# Designing a minibinder against a helix-turn-helix transcriptional regulator

The binder covers two neighbouring helical stretches of the target, roughly Thr80 to Gly90 and Glu94 to Lys113, and the short loop between them at Leu91 and Ser92. This surface is mostly greasy: Leu84, Tyr88, Tyr95, Val98, Ala99, Ile102, Ile103, Met105 and Leu106 offer nonpolar contacts. Charge surrounds them, acidic at Glu94 and Glu101, basic at Arg83, Lys108 and Lys109. The target is a helix-turn-helix transcriptional regulator from Pseudomonadota, a class of proteins that bind DNA.

Nothing here was measured in a laboratory; structures and outcomes alike were computed, each effect being called from how a structure prediction model rated the interface.

Target sequence: MSSTLSENFQKRLRTARIARNLNQEQLALRAGLQTSAISHFETGTRKPSFDNLKHLADALEVTTDYLLGRSTNMDSSANTVDRLHRHYSGLSSEYQDVAEEIIQMLVKKSKTKYKGNK

The starting design was a 77-residue minibinder with three helices. Helices 2 and 3 supplied most of its contacts, while Arg11 and Glu14 on helix 1 touched a separate patch near the target's Arg17, Ile18 and Asn21.

Starting binder sequence: SYMSREERRERLAEILEGFREVIRLDPELGRRIRSLARRVDRLISRDDPENAERLLYIFGAPAAILSELYARLAAAQ

Backbone model:
């Protein structure tokens, strides 16, 4: 039963790390932890302490609620949209075309039919 | 400085691993993810590291969000 919390944490930790474009070594450095600790957290071999959770959340710029499975929102605010918009706006047009399709995957069906209506 | 081409490919592989559960549970979405992954792979293989890193950041966002939703479904008691 208590291993279910560890399973949520390990998957969310890996998901957040990937979302921030960090490898395990980079995350460990930012969190003030050993790389082996990150590996053990992500495989579920070791449970994080409260201090570990706080340092990981700060390093990943996520909430501890997200890491613990209490929230679906990786950020405490709507900053995800702002981050996506900044990266999208910095792309050249060829890259933007692919990025638009990726973003549409998140938004589902909202804009597909109405763009350039003929 | 920007990631090397090899680092970008490693990052893409990590993003796709983040989609593994989504692909297993939703084959239709999985087909779309794999199609997007091939296009992303082609673009990040170019000598344009800034655009490649931005595109990888954007592709990583749905992996995080969708994986969380599917993890909640698996964890729902």

In each round, mutations were made in the best design so far, called the parent.

## 1. L55Y

The first design carried one mutation, L55Y, in helix 3 of the binder. It is expected to be a far weaker binder than the parent, which was kept. The binder's Leu55 had rested against the target's Tyr95, Val98 and Ala99. With tyrosine, the modelled interface became too uncertain to read contacts from. A likely reason is that tyrosine brings extra bulk and a polar hydroxyl to a largely nonpolar spot.

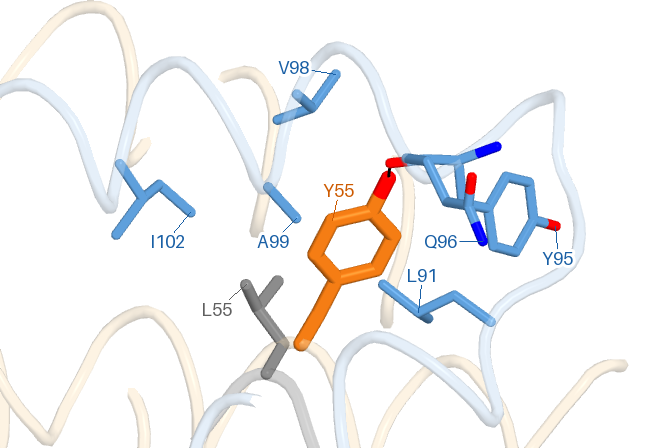
Close-up of L55Y, with the old side chain gray, the new one orange, and target residues including Tyr95, Val98 and Ala99 blue. These views use one predicted model apiece and draw its polar contacts as dashes; the text follows the consensus of the predictions, so the two can differ.

## 2. R11L and F59Q

This design combined R11L in helix 1 with F59Q in helix 3. Its predicted affinity falls, so the parent stayed. The binder's Arg11 had touched the target's Asn21 and hydrogen-bonded to the backbone of Leu22, though close to the like-charged Arg17. Phe59 had covered the target's Ile102. Neither replacement could be placed reliably. Leucine cannot make arginine's side-chain hydrogen bond, and glutamine is a polar partner for Ile102, so either change may have hurt.

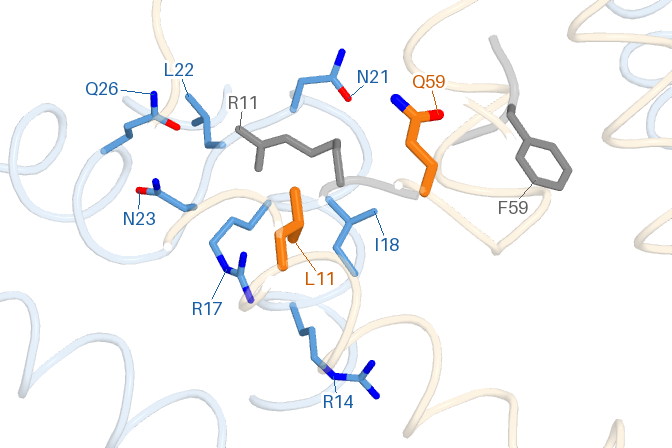
Close-up of R11L and F59Q, with the variant laid onto the earlier design's pose near the target's Arg17, Asn21 and Leu22.

## 3. I58W and P62L

Two helix 3 positions changed together here: I58W and P62L. The design scores far below the parent and was not carried forward. The binder's Ile58 had sat among the target's His87, Tyr88, Ala99 and Ile102, and Pro62 had touched Ile102, Met105 and Leu106. No dependable placement emerged for either new side chain. Tryptophan is much larger than isoleucine and may not fit among those four residues, but the effect of P62L cannot be separated from it.

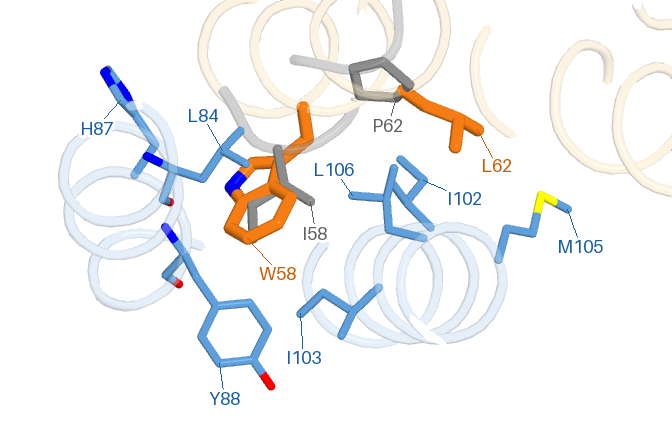
Close-up of I58W and P62L, with target residues including His87, Tyr88, Ile102 and Met105.

## 4. R32K and P49A

R32K, in helix 2, was paired with P49A, at the start of helix 3. Predicted affinity rises, and both mutations were carried into the new parent. The binder's Arg32 had lain against the target's Met105; Lys32 was modelled in a salt bridge with Glu101 instead. That opposite-charge pairing may account for the gain. Residue 49 had no steady target contact before or after, so any contribution from P49A is not visible at the interface.

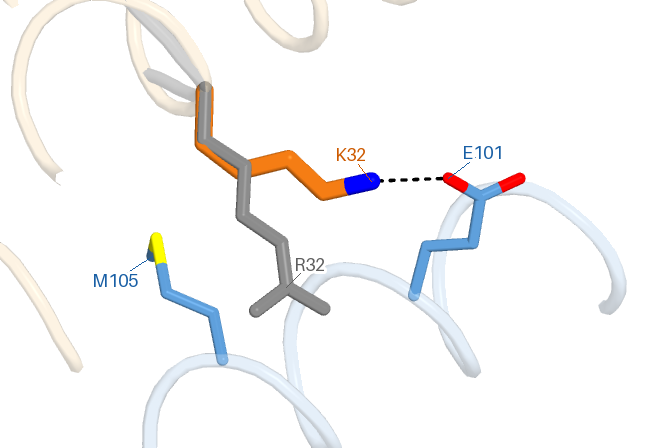
Close-up of R32K, with the old binder laid onto the new pose beside the target's Glu101 and Met105.

## 5. F19L

F19L was a single mutation in helix 1 of the binder. The design is expected to be a weaker binder than the parent, which was retained. Phe19 had reached the target's Met105, whereas Leu19 made no steady contact. Leucine's smaller, non-aromatic side chain probably covers less of this patch. New contacts from the binder's Pro62 to Leu84 and from Ile65 to Thr80 did not make up the difference, and Pro62 itself lost Met105.

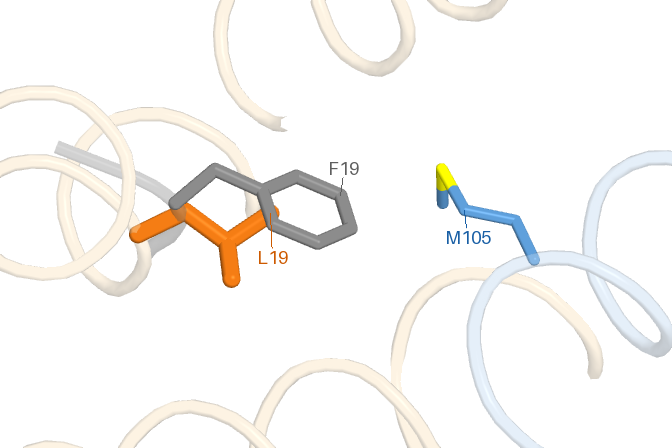
Close-up of F19L, with the target's Met105.

## 6. K32R and L43Y

This design put arginine back at position 32 and added L43Y, also in helix 2. It scores below the parent, so Lys32 and Leu43 remained. Lys32 had paired with the target's Glu101; Arg32 made only faint contact with Glu101, Met105 and Lys108. At position 43, leucine had touched Glu94, Tyr95 and Val98, with its backbone hydrogen-bonded to Tyr95. Tyr43 kept Tyr95 and Val98 and hydrogen-bonded to the backbone of Glu94. Losing the clear charge pair at Glu101 may have cost affinity, though L43Y could equally be responsible.

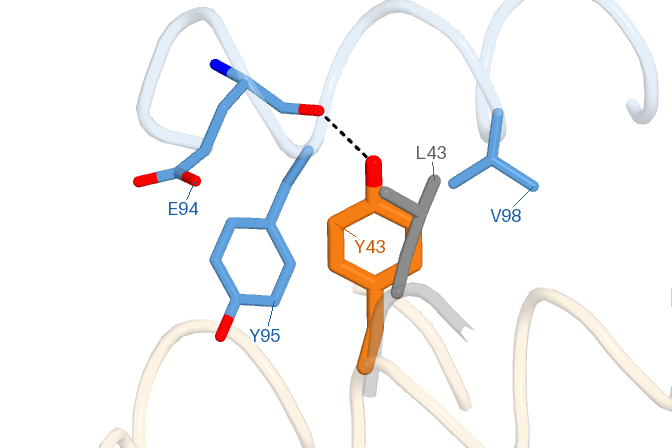
Close-up of L43Y, with the target's Glu94, Tyr95 and Val98.

## 7. L29R and L55F

L29R in helix 2 was tried with L55F in helix 3. Predicted affinity is essentially unchanged, and the parent was kept. The binder's Leu29 had covered the target's Met105 and Lys109; Arg29 only grazed Met105, and the binder's Asp26 lost its salt bridge with Lys109. Phe55, by contrast, held Tyr95 and Ala99 and added Val98. The pose also shifted, bringing Phe59 onto Ala99 and Ile103. Nonpolar gains may have offset the losses around Lys109.

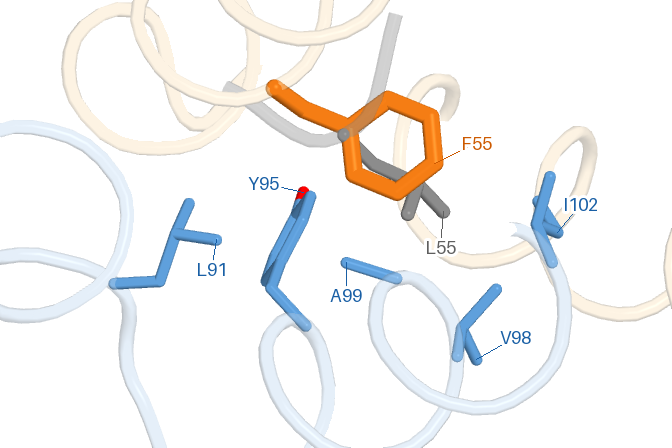
Close-up of L55F, with target residues including Tyr95, Val98 and Ala99.

## 8. Y57F

Y57F, alone in helix 3, removed one hydroxyl group. Predicted affinity is higher, and Phe57 joined the parent. Tyr57 had lain against the target's Arg83 and His87; Phe57 kept both and also reached Glu61 and Leu84. The less polar ring probably suits this contact better, since the hydroxyl had made no recorded hydrogen bond to the target. The pose moved as well: the binder's Arg54 gained a hydrogen bond to His87, while Ile58 lost its contact there.

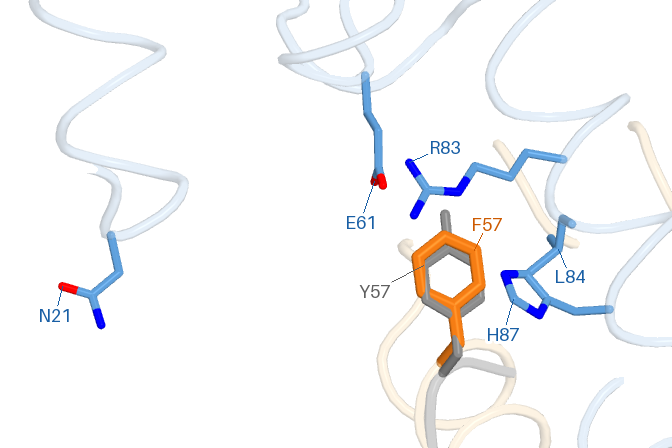
Close-up of Y57F, with target residues including Glu61, Arg83, Leu84 and His87.

## 9. A64R

A64R placed a long, positive side chain on helix 3. The design scores level with the parent, and alanine was kept. Ala64 had no steady target contact, and Arg64 came near the target's Arg20, a like charge that offers no obvious attraction. Elsewhere the binder's Ile58 regained His87 and Ile102, but Arg54 lost its hydrogen bond to His87.

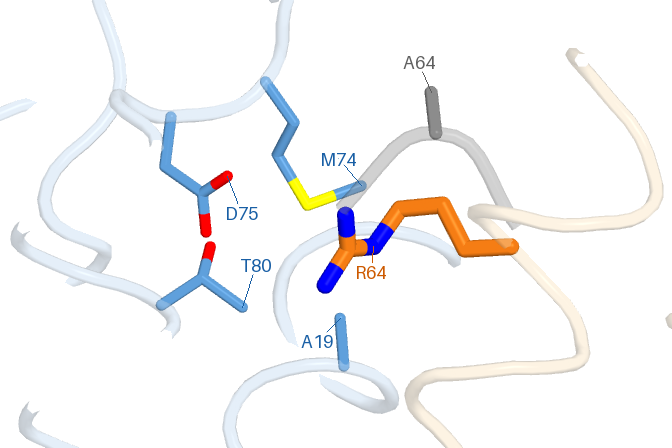
Close-up of A64R, with the old binder laid onto the new pose near target residues including Ala19 and Thr80.

## 10. D48R and A61L

D48R, in the loop before helix 3, was combined with A61L within that helix. The design is expected to be a far weaker binder, and neither mutation was kept. Yet the local contacts looked fuller: Arg48 touched the target's Tyr95 and hydrogen-bonded to Ser92, where Asp48 had made only slight contact with Tyr95, and Leu61 added Thr80 to alanine's contact with Leu84. The shifted pose did cost Arg54 its contacts with His87, but the contacts do not convincingly explain so large a drop.

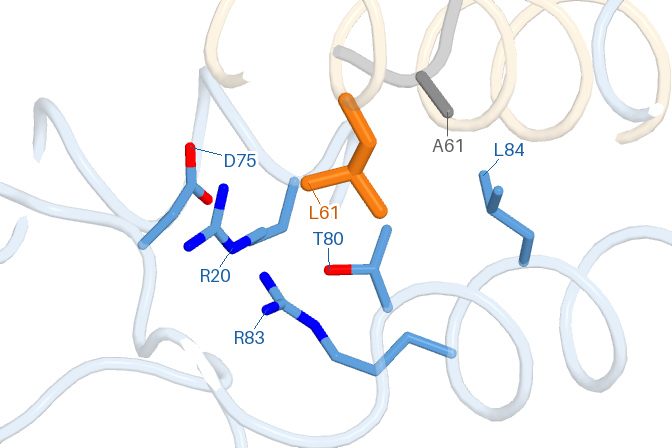
Close-up of A61L, with target residues including Thr80, Arg83 and Leu84.

## 11. I33T and L43M

Both mutations, I33T and L43M, fell in helix 2. Predicted affinity falls, leaving the parent in place. Thr33 still touched the target's Met105. Met43 kept only Tyr95, losing Glu94, Val98 and the backbone hydrogen bond to Tyr95 that Leu43 had made. That shrunken contact may explain the decline, although the more polar Thr33 cannot be excluded.

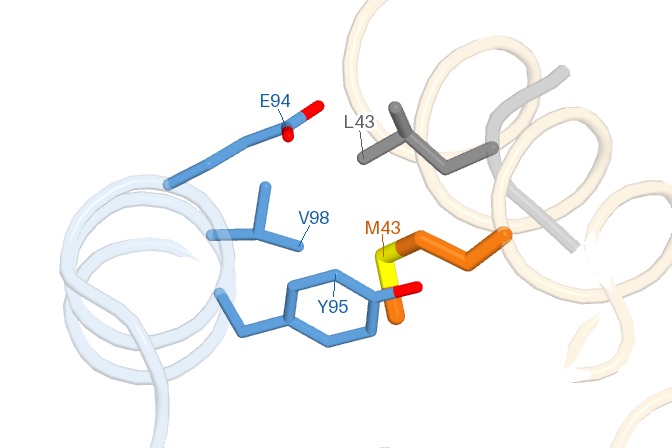
Close-up of L43M, with the target's Glu94, Tyr95 and Val98.

## 12. L43A and R72H

Position 43 changed again, this time as L43A, together with R72H near the end of helix 3. This design, too, scores below the parent and was set aside. Ala43 retained only Tyr95 of leucine's target contacts. His72 stayed against Val81 but gave up arginine's salt bridge with the target's Asp82. Alanine's small size fits the loss at position 43, but the missing charge pair may matter as well.

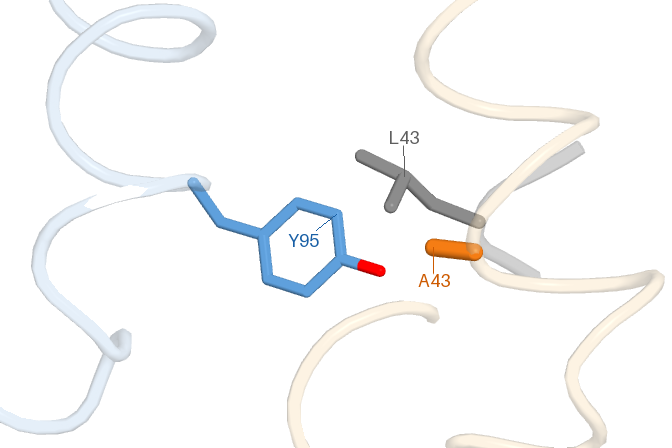
Close-up of L43A, with the old binder laid onto the new pose beside the target's Tyr95.

## 13. Y70N and R72P

Y70N and R72P altered two nearby positions in helix 3. Predicted affinity is far lower, so the parent went forward unchanged. The binder's Tyr70 had lain against the target's Ile103 and Val107, while Arg72 had touched Val81 and paired with Asp82. Asn70 and Pro72 made no steady target contact. Small, polar asparagine is a poor substitute for an aromatic ring, and proline has no charge to offer Asp82; the two effects cannot be divided.

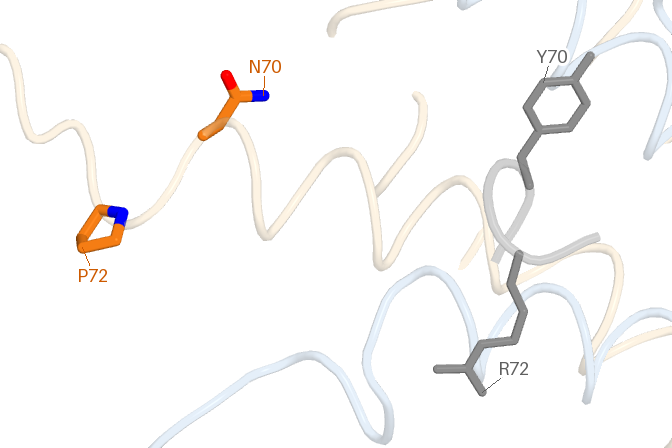
Close-up of Y70N and R72P, with the old binder laid onto the new pose and no target residue close enough to be drawn.

## 14. L66W and L69T

In this design, L66W enlarged one helix 3 side chain and L69T shortened another. It scores about the same as the parent, which was kept. Trp66 extended leucine's contact with the target's Leu106 to Met105 and Lys109. Thr69 lost all that Leu69 had touched: Leu84, His85 and Ile103. The larger ring's gain may have balanced the smaller, more polar residue's loss.

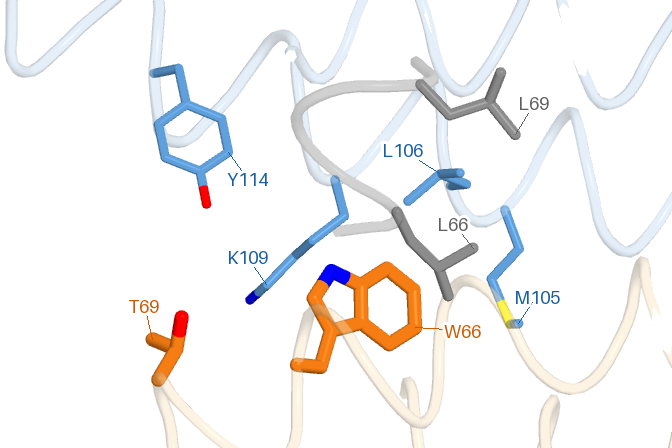
Close-up of L66W and L69T, with the old binder laid onto the new pose near target residues including Met105, Leu106 and Lys109.

## 15. L55F and P62E

L55F returned, now alongside P62E one turn or so further along helix 3. The design is expected to be a far weaker binder than the parent, which remained in place. Leu55 had touched the target's Tyr95 and Ala99, and Pro62 had no steady contact in this parent; neither new side chain could be placed with confidence. As L55F had been neutral alongside L29R, the charge of Glu62 near a greasy surface is the likelier problem, though not a proven one.

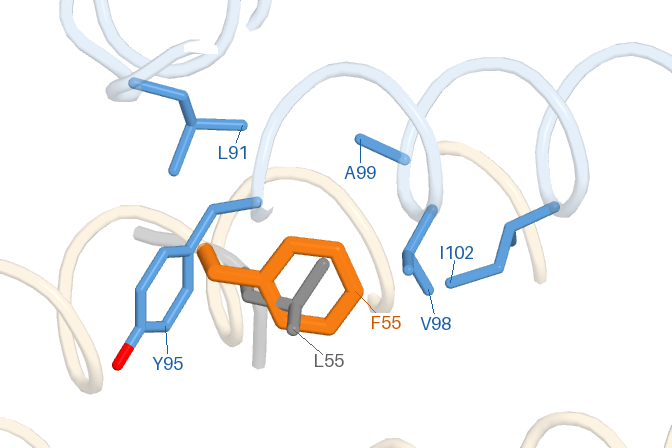
Close-up of L55F, with the variant laid onto the earlier design's pose near target residues including Tyr95, Val98 and Ala99.

## 16. P62V and L73R

P62V was joined by L73R, near the end of helix 3. Predicted affinity rises, and both mutations were carried forward. Val62 gained contact with the target's Ile102 and Leu106, where Pro62 had no steady partner. Arg73 gave up leucine's contact with Tyr88 but hydrogen-bonded to the backbone of Lys109. A nonpolar contact and a new polar one could each have helped; their shares are unknown.

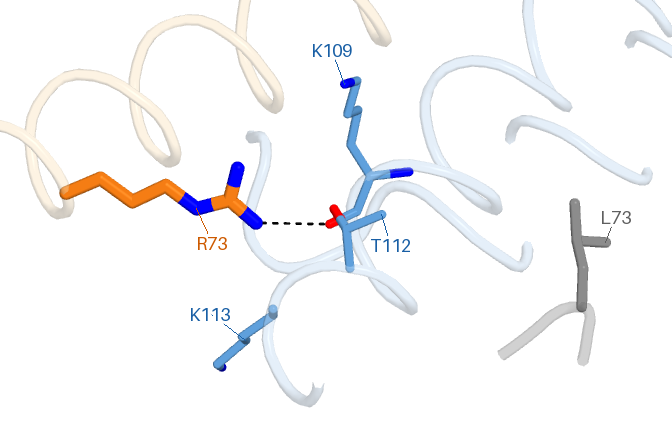
Close-up of L73R, with the old binder laid onto the new pose beside the target's Lys109, Thr112 and Lys113.

## The final design

The design from round 16 was the overall best, carrying R32K, P49A, Y57F, P62V and L73R. It is expected to be a far stronger binder than the starting design, and its modelled interface is confident.

Final binder sequence: SYMSREERRERLAEILEGFREVIRLDPELGRKIRSLARRVDRLISRDDAENAERLLFIFGAVAAILSELYARRAAAQ

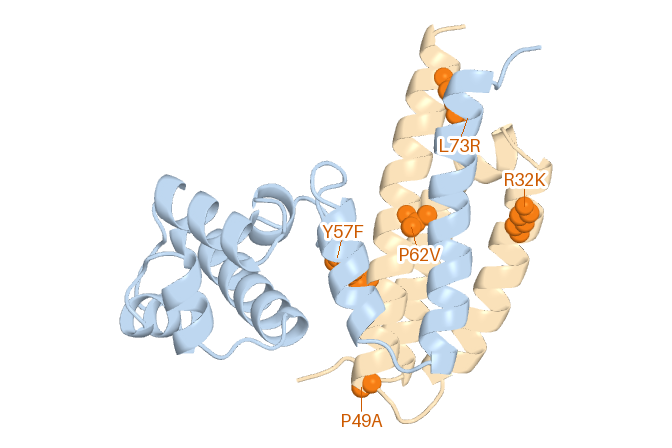
The whole final complex, with the target pale blue, the binder pale orange, and the side chains that differ from the start as orange spheres.

## What this target wants from a binder

The predictions favor a nonpolar core from helices 2 and 3 of the binder, bordered by matched charges. Leu43 should stay: tyrosine, methionine and alanine all came with losses, albeit always beside a second mutation. Leucine also suits position 55, where tyrosine alone was predicted to be severely harmful; phenylalanine was neutral in one pair and part of a large loss in another. Ile58 fills the space around Tyr88 and Ala99, and tryptophan there is a risk, though it was tested only with P62L.

Phenylalanine is the clearest choice at position 57, beside Arg83 and His87, since Y57F was tested alone. Phe19 is also worth keeping by the same standard, although its contact with Met105 was not steady in every pose. At position 62, valine accompanied a gain, while leucine and glutamate accompanied large losses, so being nonpolar may not be enough; shape may matter too.

Around the rim, Arg39 and Arg46 answer the target's Glu101 and Glu94, and Asp26 answers Lys109. Lysine looks preferable to arginine at position 32, but its salt bridge with Glu101 was absent from the final pose, where it lay near the like-charged Lys108. Arg73 offers a hydrogen bond to the backbone of Lys109. What to avoid, on these predictions, is polarity or charge set against the greasy core, shortened side chains at Leu43 and Phe19, and the assumption that more contacts mean tighter binding: D48R with A61L added contacts and still scored far lower.